Reshaping a nanobody against holo-[acyl-carrier-protein] synthase

The binder, a nanobody, covers a largely helical surface of holo-[acyl-carrier-protein] synthase, where aromatic and aliphatic side chains lie among charged residues and loops. Every structure and every effect on binding described here is a computed prediction, and none has been measured.

Target: MITGIGLDVIETERIAEKIQKEQGFRELIFAPEEVDYCEPKTHKYEHYAARFAAKEAFFKALGTGWTTGTAFNEIIVLGDENGKPELKLTGQTAATLQYLSLDKVKISLSHLKNIAAAVVVIED

Starting binder: EVQLQASGGGFVQPGGSLRLSCAASGATSNIQENGWFRQAPGKEREFVSAIGLGGDSPHYYADSVKGRFTISRDNSKNTVYLQMNSLRAEDTATYYCAWAVYRRDELAEIYWGQGTQVTVSS

This is the structural model for those sequences.
């Protein structure tokens, strides 16, 4: 049963400016695995923006708003063996979903030069 | 507003240990991610370590400090620690704590503490 749906859309330039102008944003918000994926890409800020949108969409799908018990660097967007994006939860964020009996999280990402979007679906 | 107080720096011989602390006060309810960075003279500030929400949360380390440094967090005190063991001359730097402050439906902002000096010299 679907228990939550979240959607987020973000301008890629907002993410590019944060990473370029505010040291620490990249390293605190994104897991090293995500940084390792995005940094060598020709259009790296589109990939960062899509991952940020996925993290925001996850919080919206959870339906509790921004709360203690979740963190951006515990919500990790990785590719599966076919390059399909998947959302991996770690740490306290994963424990929070386990206590809620919510263990199925699906995502889809899309981006253009200027805009990235993510949808997150949470199932019990 | 979040205010950060870093402490625990000092002089130590190679192979020694120090424990840094970074206490947050003020409007701390929307602080989520924390980390440590350092800056040696003439170099850019570099990442050292980051931690999620608590003791069971992910711990991230720069390759140069893995196995020697340990980050931890005490949420009851809103304090992040960096235990630095087996210190080397190359660890000499000003150490800064950083806290990500989340704003709903906006990008996180990074707040910095004042630096604390670590000097590793014989």
């Amino acid at each position: 049963m679907i228990t939550g749906i979240g959607l987020d859309v973000i301008e890629t330039e907002r993410i590019a400016e944060k990473i370029q102008k505010e040291q620490g944003f990249r390293e605190l918000i994104f897991a090293p695995e995500e940084v390792d994926y995005c940094e060598p890409k020709t259009h790296k800020y589109e990939h960062y923006a899509a991952r940020f949108a996925a993290k925001e969409a996850f919080f919206k799908a959870l339906g509790t708003g921004w709360t203690t018990g979740t963190a951006f660097n515990e919500i990790i967007v990785l590719g599966d063996e076919n390059g399909k994006p998947e959302l991996k939860l770690t740490g306290q964020t994963a424990a929070t979903l386990q206590y809620l009996s919510l263990d199925k999280v699906k995502i889809s990402l899309s981006h253009l030069k200027n805009i990235a979007a993510a949808v997150v679906v949470i199932e019990d | 507003e979040v205010q950060l107080q870093a402490s625990g720096g000092g002089f130590v011989q190679p192979g020694g240990s120090l424990r840094l602390s970074c206490a947050a006060s003020g409007a701390t309810s929307n602080i989520q991610e924390n980390g440590w960075f350092r800056q040696a003279p003439g170099k850019e500030r570099e990442f050292v370590s980051a931690i999620g929400l608590g003791g069971d949360s992910p711990h991230y380390y720069a390759d140069s400090v893995k196995g020697r440094f340990t980050i931890s967090r005490d949420n009851s005190k809103n304090t992040v620690y960096l235990q630095m063991n087996s210190l080397r001359a190359e660890d000499t730097a000003t150490y800064y704590c950083a806290w990500a402050v989340y704003r709903r439906d906006e990008l996180a902002e990074i707040y910095w503490g004042q630096g604390t000096q670590v000097t590793v010299s014989s």

Residues are numbered sequentially along each chain, without an antibody numbering scheme. At the start, the binder's CDR3 reaches from target R14 and K18 across F25, I29 and F52 to W66. CDR1 meets target L28, W66, F72 and N73, CDR2 lies by target G69 to E74, and the framework covers target Q23 to P32. Each variant is built on the best design so far and compared with it.

Binder A50 in CDR2 only grazes target E27 and L28, and binder G52 grazes target N73 and E74. Does the A50N, G52I variant hold on to the target more tightly?

Result: Seemingly not; its predicted grip loosens greatly, and no reliable bound arrangement emerges. Both swaps add bulk where there may be little room, but their effects cannot be separated. The starting design stays.

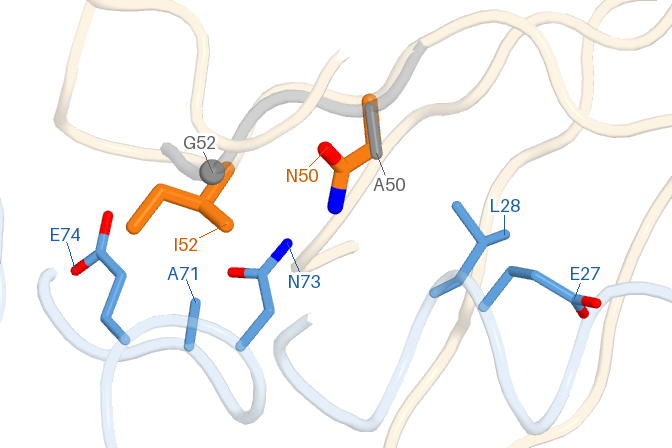
A50N and G52I laid onto the earlier design's pose near target E27, L28, N73 and E74, with old side chains gray, new ones orange and target residues blue. Dashes in these pictures mark polar contacts in a single prediction; the description keeps to bonds found in a majority of the models.

Binder G35 in CDR1 and W99 in CDR3 each brush target L28. If we introduced G35T and W99I, should we expect the binder to improve?

Result: No, expect a steep decline. Again the model cannot place the binder with confidence. Despite their faint contacts, the glycine or the tryptophan may help shape the binding face. Both swaps are dropped.

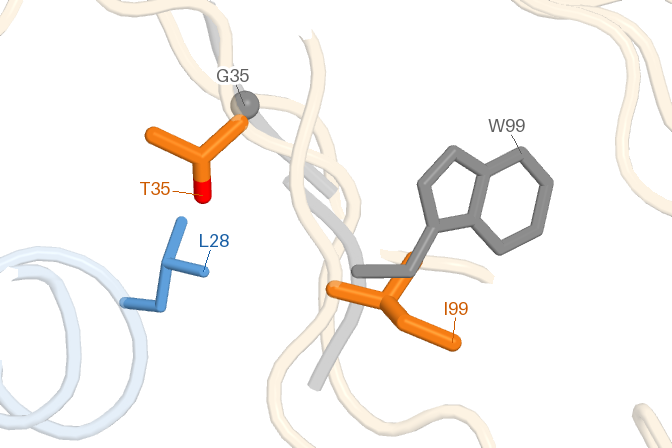
G35T and W99I laid onto the earlier design's pose beside target L28.

In the binder's CDR3, Y102 rests against target W66 and F72, while E109 skims target K18 and E22. Verdict on Y102A with E109K?

Result: Neutral, by prediction. The alanine still meets target W66 and F72 and adds T67, and the lysine stays as peripheral as the glutamate. Unless the swaps offset each other, neither the ring nor the charge appears essential. Neither swap is kept.

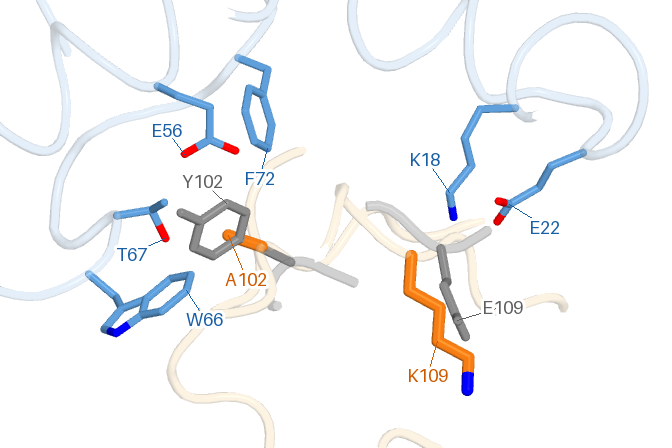
Y102A and E109K with target K18, E22, W66, T67 and F72.

Binder A108 in CDR3 touches target I29, and its backbone hydrogen-bonds to target K18. Does the A108P variant grip more tightly?

Result: Seemingly yes; the prediction improves. Proline keeps both interactions and also reaches target F25, F52 and F72. Its nonpolar ring probably fills this aromatic hollow better than a methyl group, and may stiffen the loop. Elsewhere, binder Q32 gains a hydrogen bond to the backbone of target W66. A108P is carried forward.

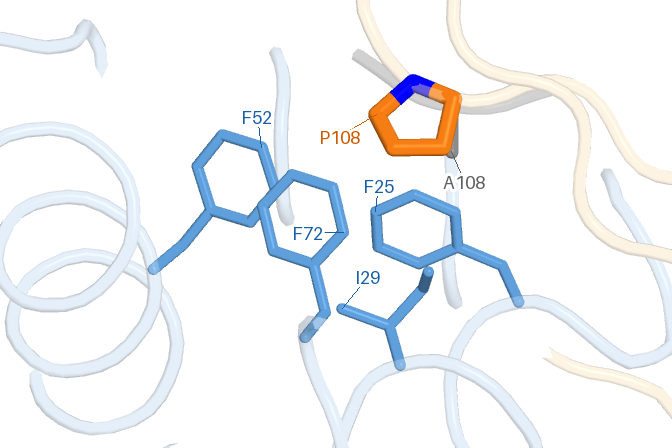
A108P among target F25, I29, F52 and F72.

Binder Q32 in CDR1 now has that bond to target W66, and binder G52 still only grazes target N73 and E74. If we introduced Q32D and G52D, should we expect an improvement?

Result: No, expect a decline. Binder D32 has no lasting contact with the target. Binder D52 touches target A71 and hydrogen-bonds to N73, but brings its negative charge close to E74, and binder L53 loses its backbone bond to that glutamate. Repulsion is a plausible cause, though either swap could contribute. Both are discarded.

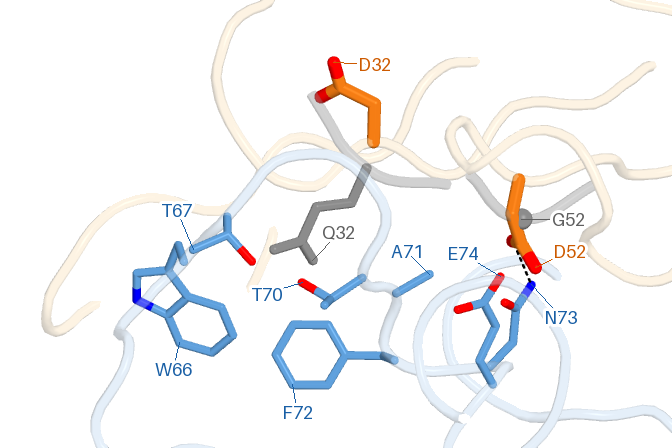
Q32D and G52D with target W66, A71, N73 and E74.

Binder A50 lies just within reach of target E27 and L28. Verdict on A50F alone?

Result: Predicted to be strongly detrimental. The ring does meet target L28 and N73, but binder Q32 and Y60 lose their hydrogen bonds to the target backbone, and binder L53 leaves target G69. A large side chain here probably wedges the surfaces apart, which would also fit the earlier variant containing A50N. Alanine stays.

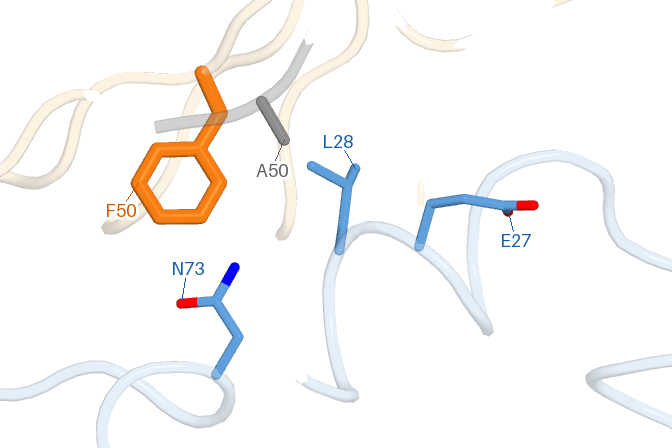
A50F beside target E27, L28 and N73.

Binder I110 in CDR3 lies against target E22, G24, F25 and L28, with a backbone hydrogen bond to E22. Does the I110N variant hold on more firmly?

Result: Seemingly not; its modelled grip loosens. Asparagine hydrogen-bonds to the backbone of target Q23 and G24 but gives up the isoleucine's contacts. The new polar bonds apparently do not repay uncovering the greasy side chains of target F25 and L28. Isoleucine stays.

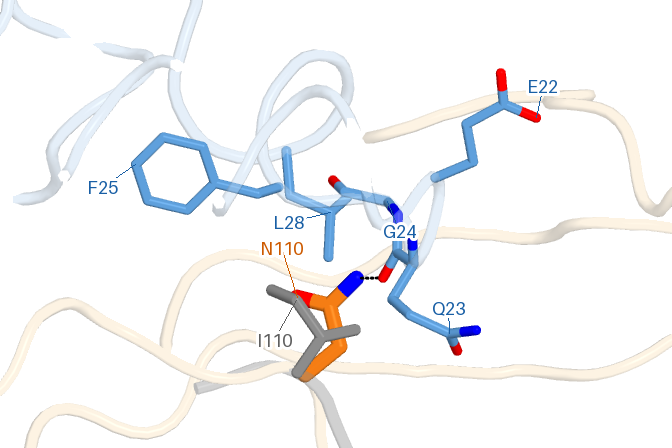
I110N with target E22, Q23, G24, F25 and L28.

Binder Y102 sits against target W66 and F72. If we introduced Y102H, should we expect the binder to improve?

Result: No, expect no meaningful change. Histidine meets the same aromatic residues, although binder E33 loses its bond to the backbone of target N73. Together with the alanine variant, this suggests a tolerant position. Tyrosine is retained.

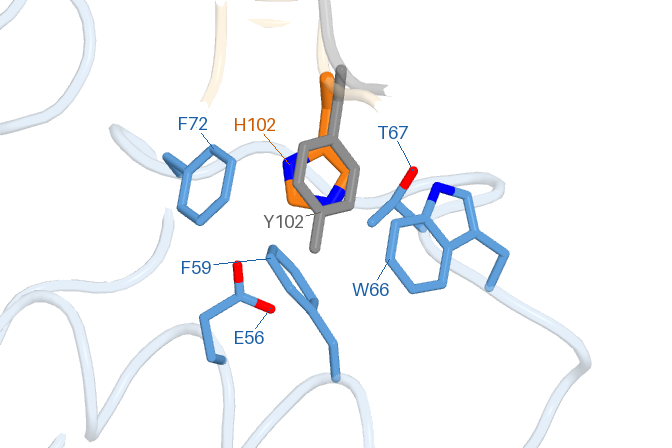
Y102H near target W66 and F72.

Binder L107 in CDR3 nestles among target R14, I15, K18 and F52. Verdict on L107K?

Result: Severely detrimental in the prediction. Lysine still touches target F52 but loses the other packing and puts a positive charge near target R14. Leucine probably suits the site because it can lie along the hydrocarbon stems of arginine and lysine without repelling their tips. The swap is dropped.

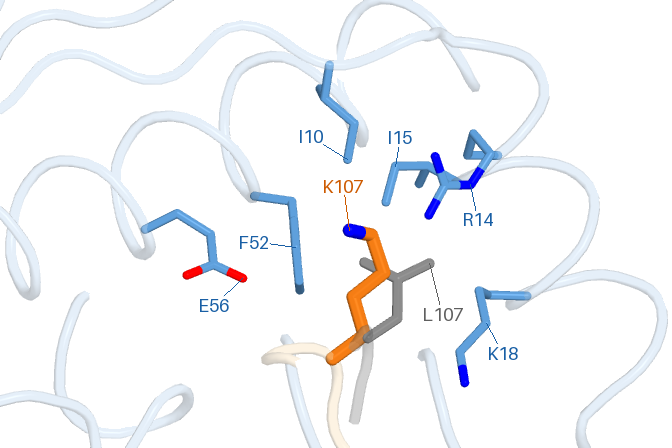
L107K with target R14, I15, K18 and F52.

Does the L107R variant, replacing that same leucine among target R14, I15, K18 and F52, hold on more tightly?

Result: Seemingly not; the computed grip is far looser. Arginine touches target I10 and F52 and forms a salt bridge with target E56, yet it too comes close to R14. With both basic residues, like-charge repulsion and the loss of leucine's fit are the likely costs, and the salt bridge does not make up for them. Leucine stays.

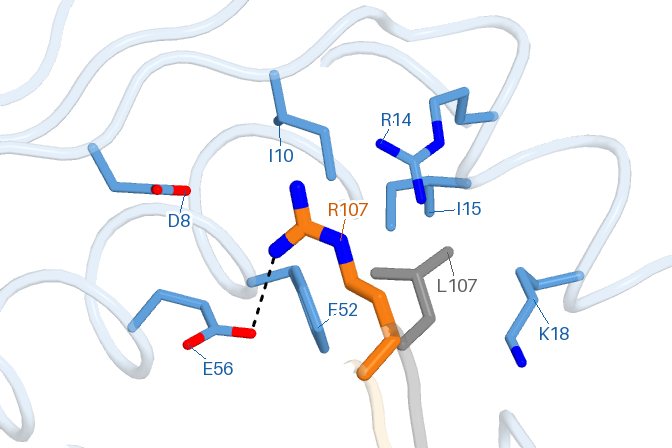
L107R with target I10, R14, F52 and E56.

Binder E33 in CDR1 touches target L28, A71, F72 and N73 and hydrogen-bonds to the backbone of F72 and N73. If we introduced E33Y, should we expect a better binder?

Result: No, expect a decline. Tyrosine keeps much of the packing and adds target I29, but its hydrogen bonds go to the backbone of target L28 and I29 instead. The ring may be too bulky for a spot where a carboxylate fits against the backbone. It is not kept.

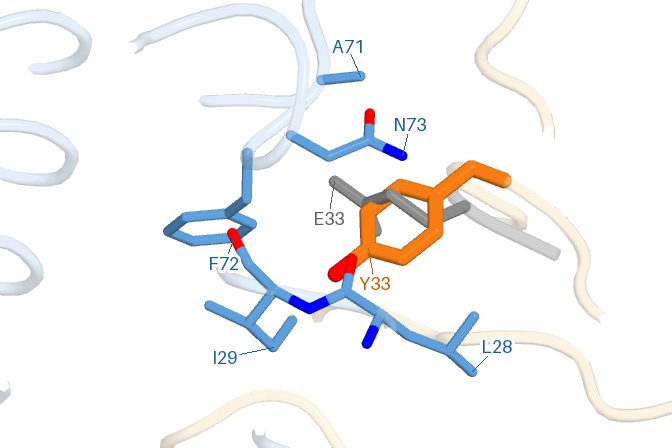
E33Y with target L28, I29, A71, F72 and N73.

Verdict on E33S, which replaces the same glutamate bonded to target F72 and N73?

Result: Neutral, as modelled. Serine's only remaining interaction is a hydrogen bond to the backbone of target L28. Binder Q32 trades its bond to target W66 for contact with F72, and binder A100 settles against target L28. These adjustments may compensate, suggesting that a small residue is easier to accommodate here than a ring. Glutamate remains for this comparison.

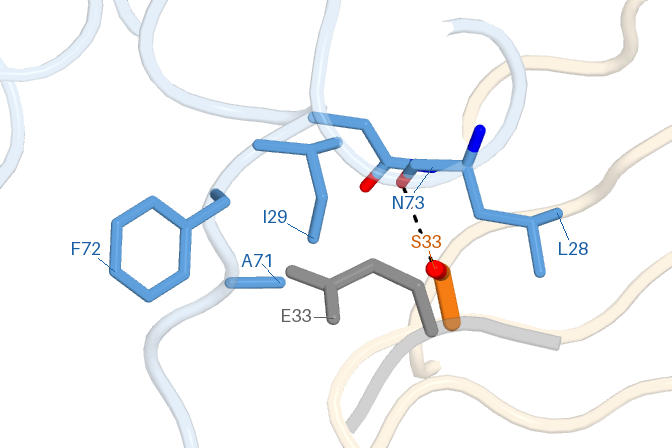
E33S with target L28, F72 and N73.

Binder R103 in CDR3 makes only glancing contact with target W66. Does the R103S variant hold the target more tightly?

Result: Seemingly not; its predicted grip stays similar. Serine is just as marginal beside target W66, so this side chain probably contributes little. The best design so far is unchanged.

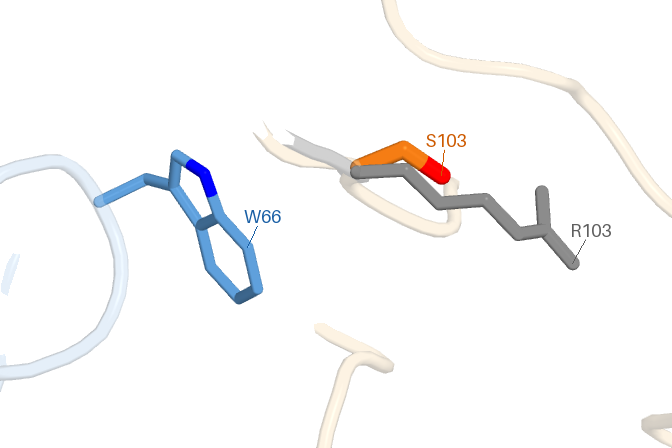
R103S near target W66.

Binder E33 bonds to the backbone of target F72 and N73, and binder P58 in CDR2 leans on target E74 and T90. If we introduced E33D and P58T, should we expect the binder to improve?

Result: Yes, improvement is expected. Aspartate keeps those backbone bonds with a shorter reach. Threonine keeps the proline's contacts and adds hydrogen bonds to target T90 and the backbone of G91. Binder N30 now pairs backbone to backbone with target T70, and binder I31 meets target F59 and T70, while binder Q32 loses its bond to W66 and binder L53 some packing. The shorter acid may draw CDR1 closer while the hydroxyl secures CDR2, but neither swap can be credited alone. Both are carried forward.

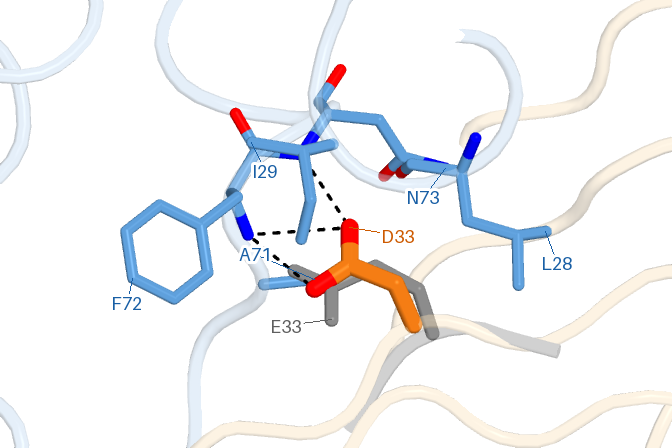
E33D with target L28, A71, F72 and N73.

Binder G35 brushes target L28, and binder D56 in CDR2 skirts target G91 and Q92. Verdict on G35S with D56R?

Result: Strongly detrimental, by prediction. Serine presses against target L28 and the arginine's backbone bonds to that of target Q92, but binder N30 and Q32 lose their backbone bonds to target T70. As with G35T, a side chain at position 35 may crowd the interface, though neither swap was tested alone. Both swaps here are dropped.

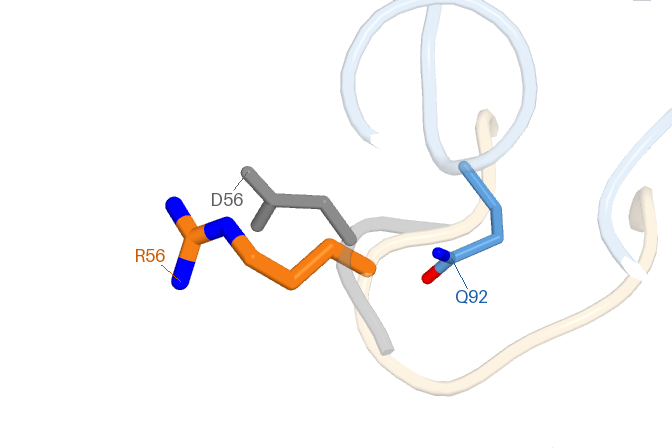
D56R beside target Q92.

Binder D33 bonds to the backbone of target F72 and N73, and binder D56 lies at the fringe by target G91 and Q92. Does the D33Q, D56L variant grip more tightly?

Result: Seemingly not; its predicted grip loosens. Glutamine bonds to the backbone of target L28 and F72, giving up the bond to N73, and the leucine's backbone pairs with target Q92. Binder N30 and I31 pull away from target T70, and I31 also leaves F59. The longer residue at 33 could be responsible, but CDR1 also loses contacts in the other variant that replaces D56. Neither swap is kept.

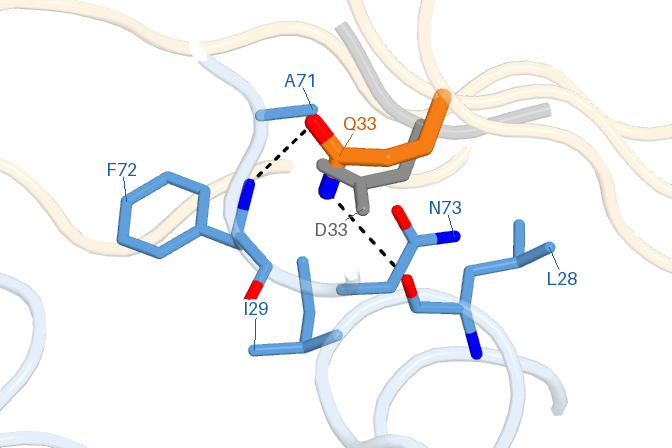
D33Q with target L28, A71, F72 and N73.

The best design overall carries E33D, P58T and A108P. It is predicted to be far better than the start, and its interface is modelled with confidence.

Final binder: EVQLQASGGGFVQPGGSLRLSCAASGATSNIQDNGWFRQAPGKEREFVSAIGLGGDSTHYYADSVKGRFTISRDNSKNTVYLQMNSLRAEDTATYYCAWAVYRRDELPEIYWGQGTQVTVSS

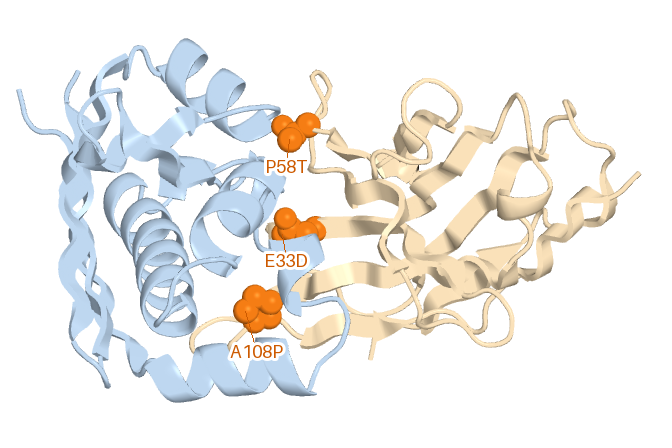
The final complex, with the target pale blue, the binder pale orange and the side chains that differ from the start as orange spheres.

For this target, the predictions favor a nonpolar CDR3 anchor: binder L107 against target R14, K18 and F52, P108 in the hollow formed by target F25, I29, F52 and F72, and I110 over target F25 and L28. They also favor, as a pair, a short acid at binder 33 facing the backbone of target F72 and N73 and a threonine at binder 58 bonding to target T90 and G91. In that design, CDR1 lies along target T70, and binder F37, F47 and Y60 supply aromatic framework contacts. Binder positions 102, 103 and 109 appear tolerant.

The predictions argue against positive charge at binder 107, a polar replacement such as asparagine at 110, and a bulky ring at 33 or 50. On the weaker evidence of paired swaps, they favor leaving binder G35, G52, D56 and W99 alone and keeping new negative charge away from target E74. A new hydrogen bond or salt bridge is not expected to help when it costs the close nonpolar fit.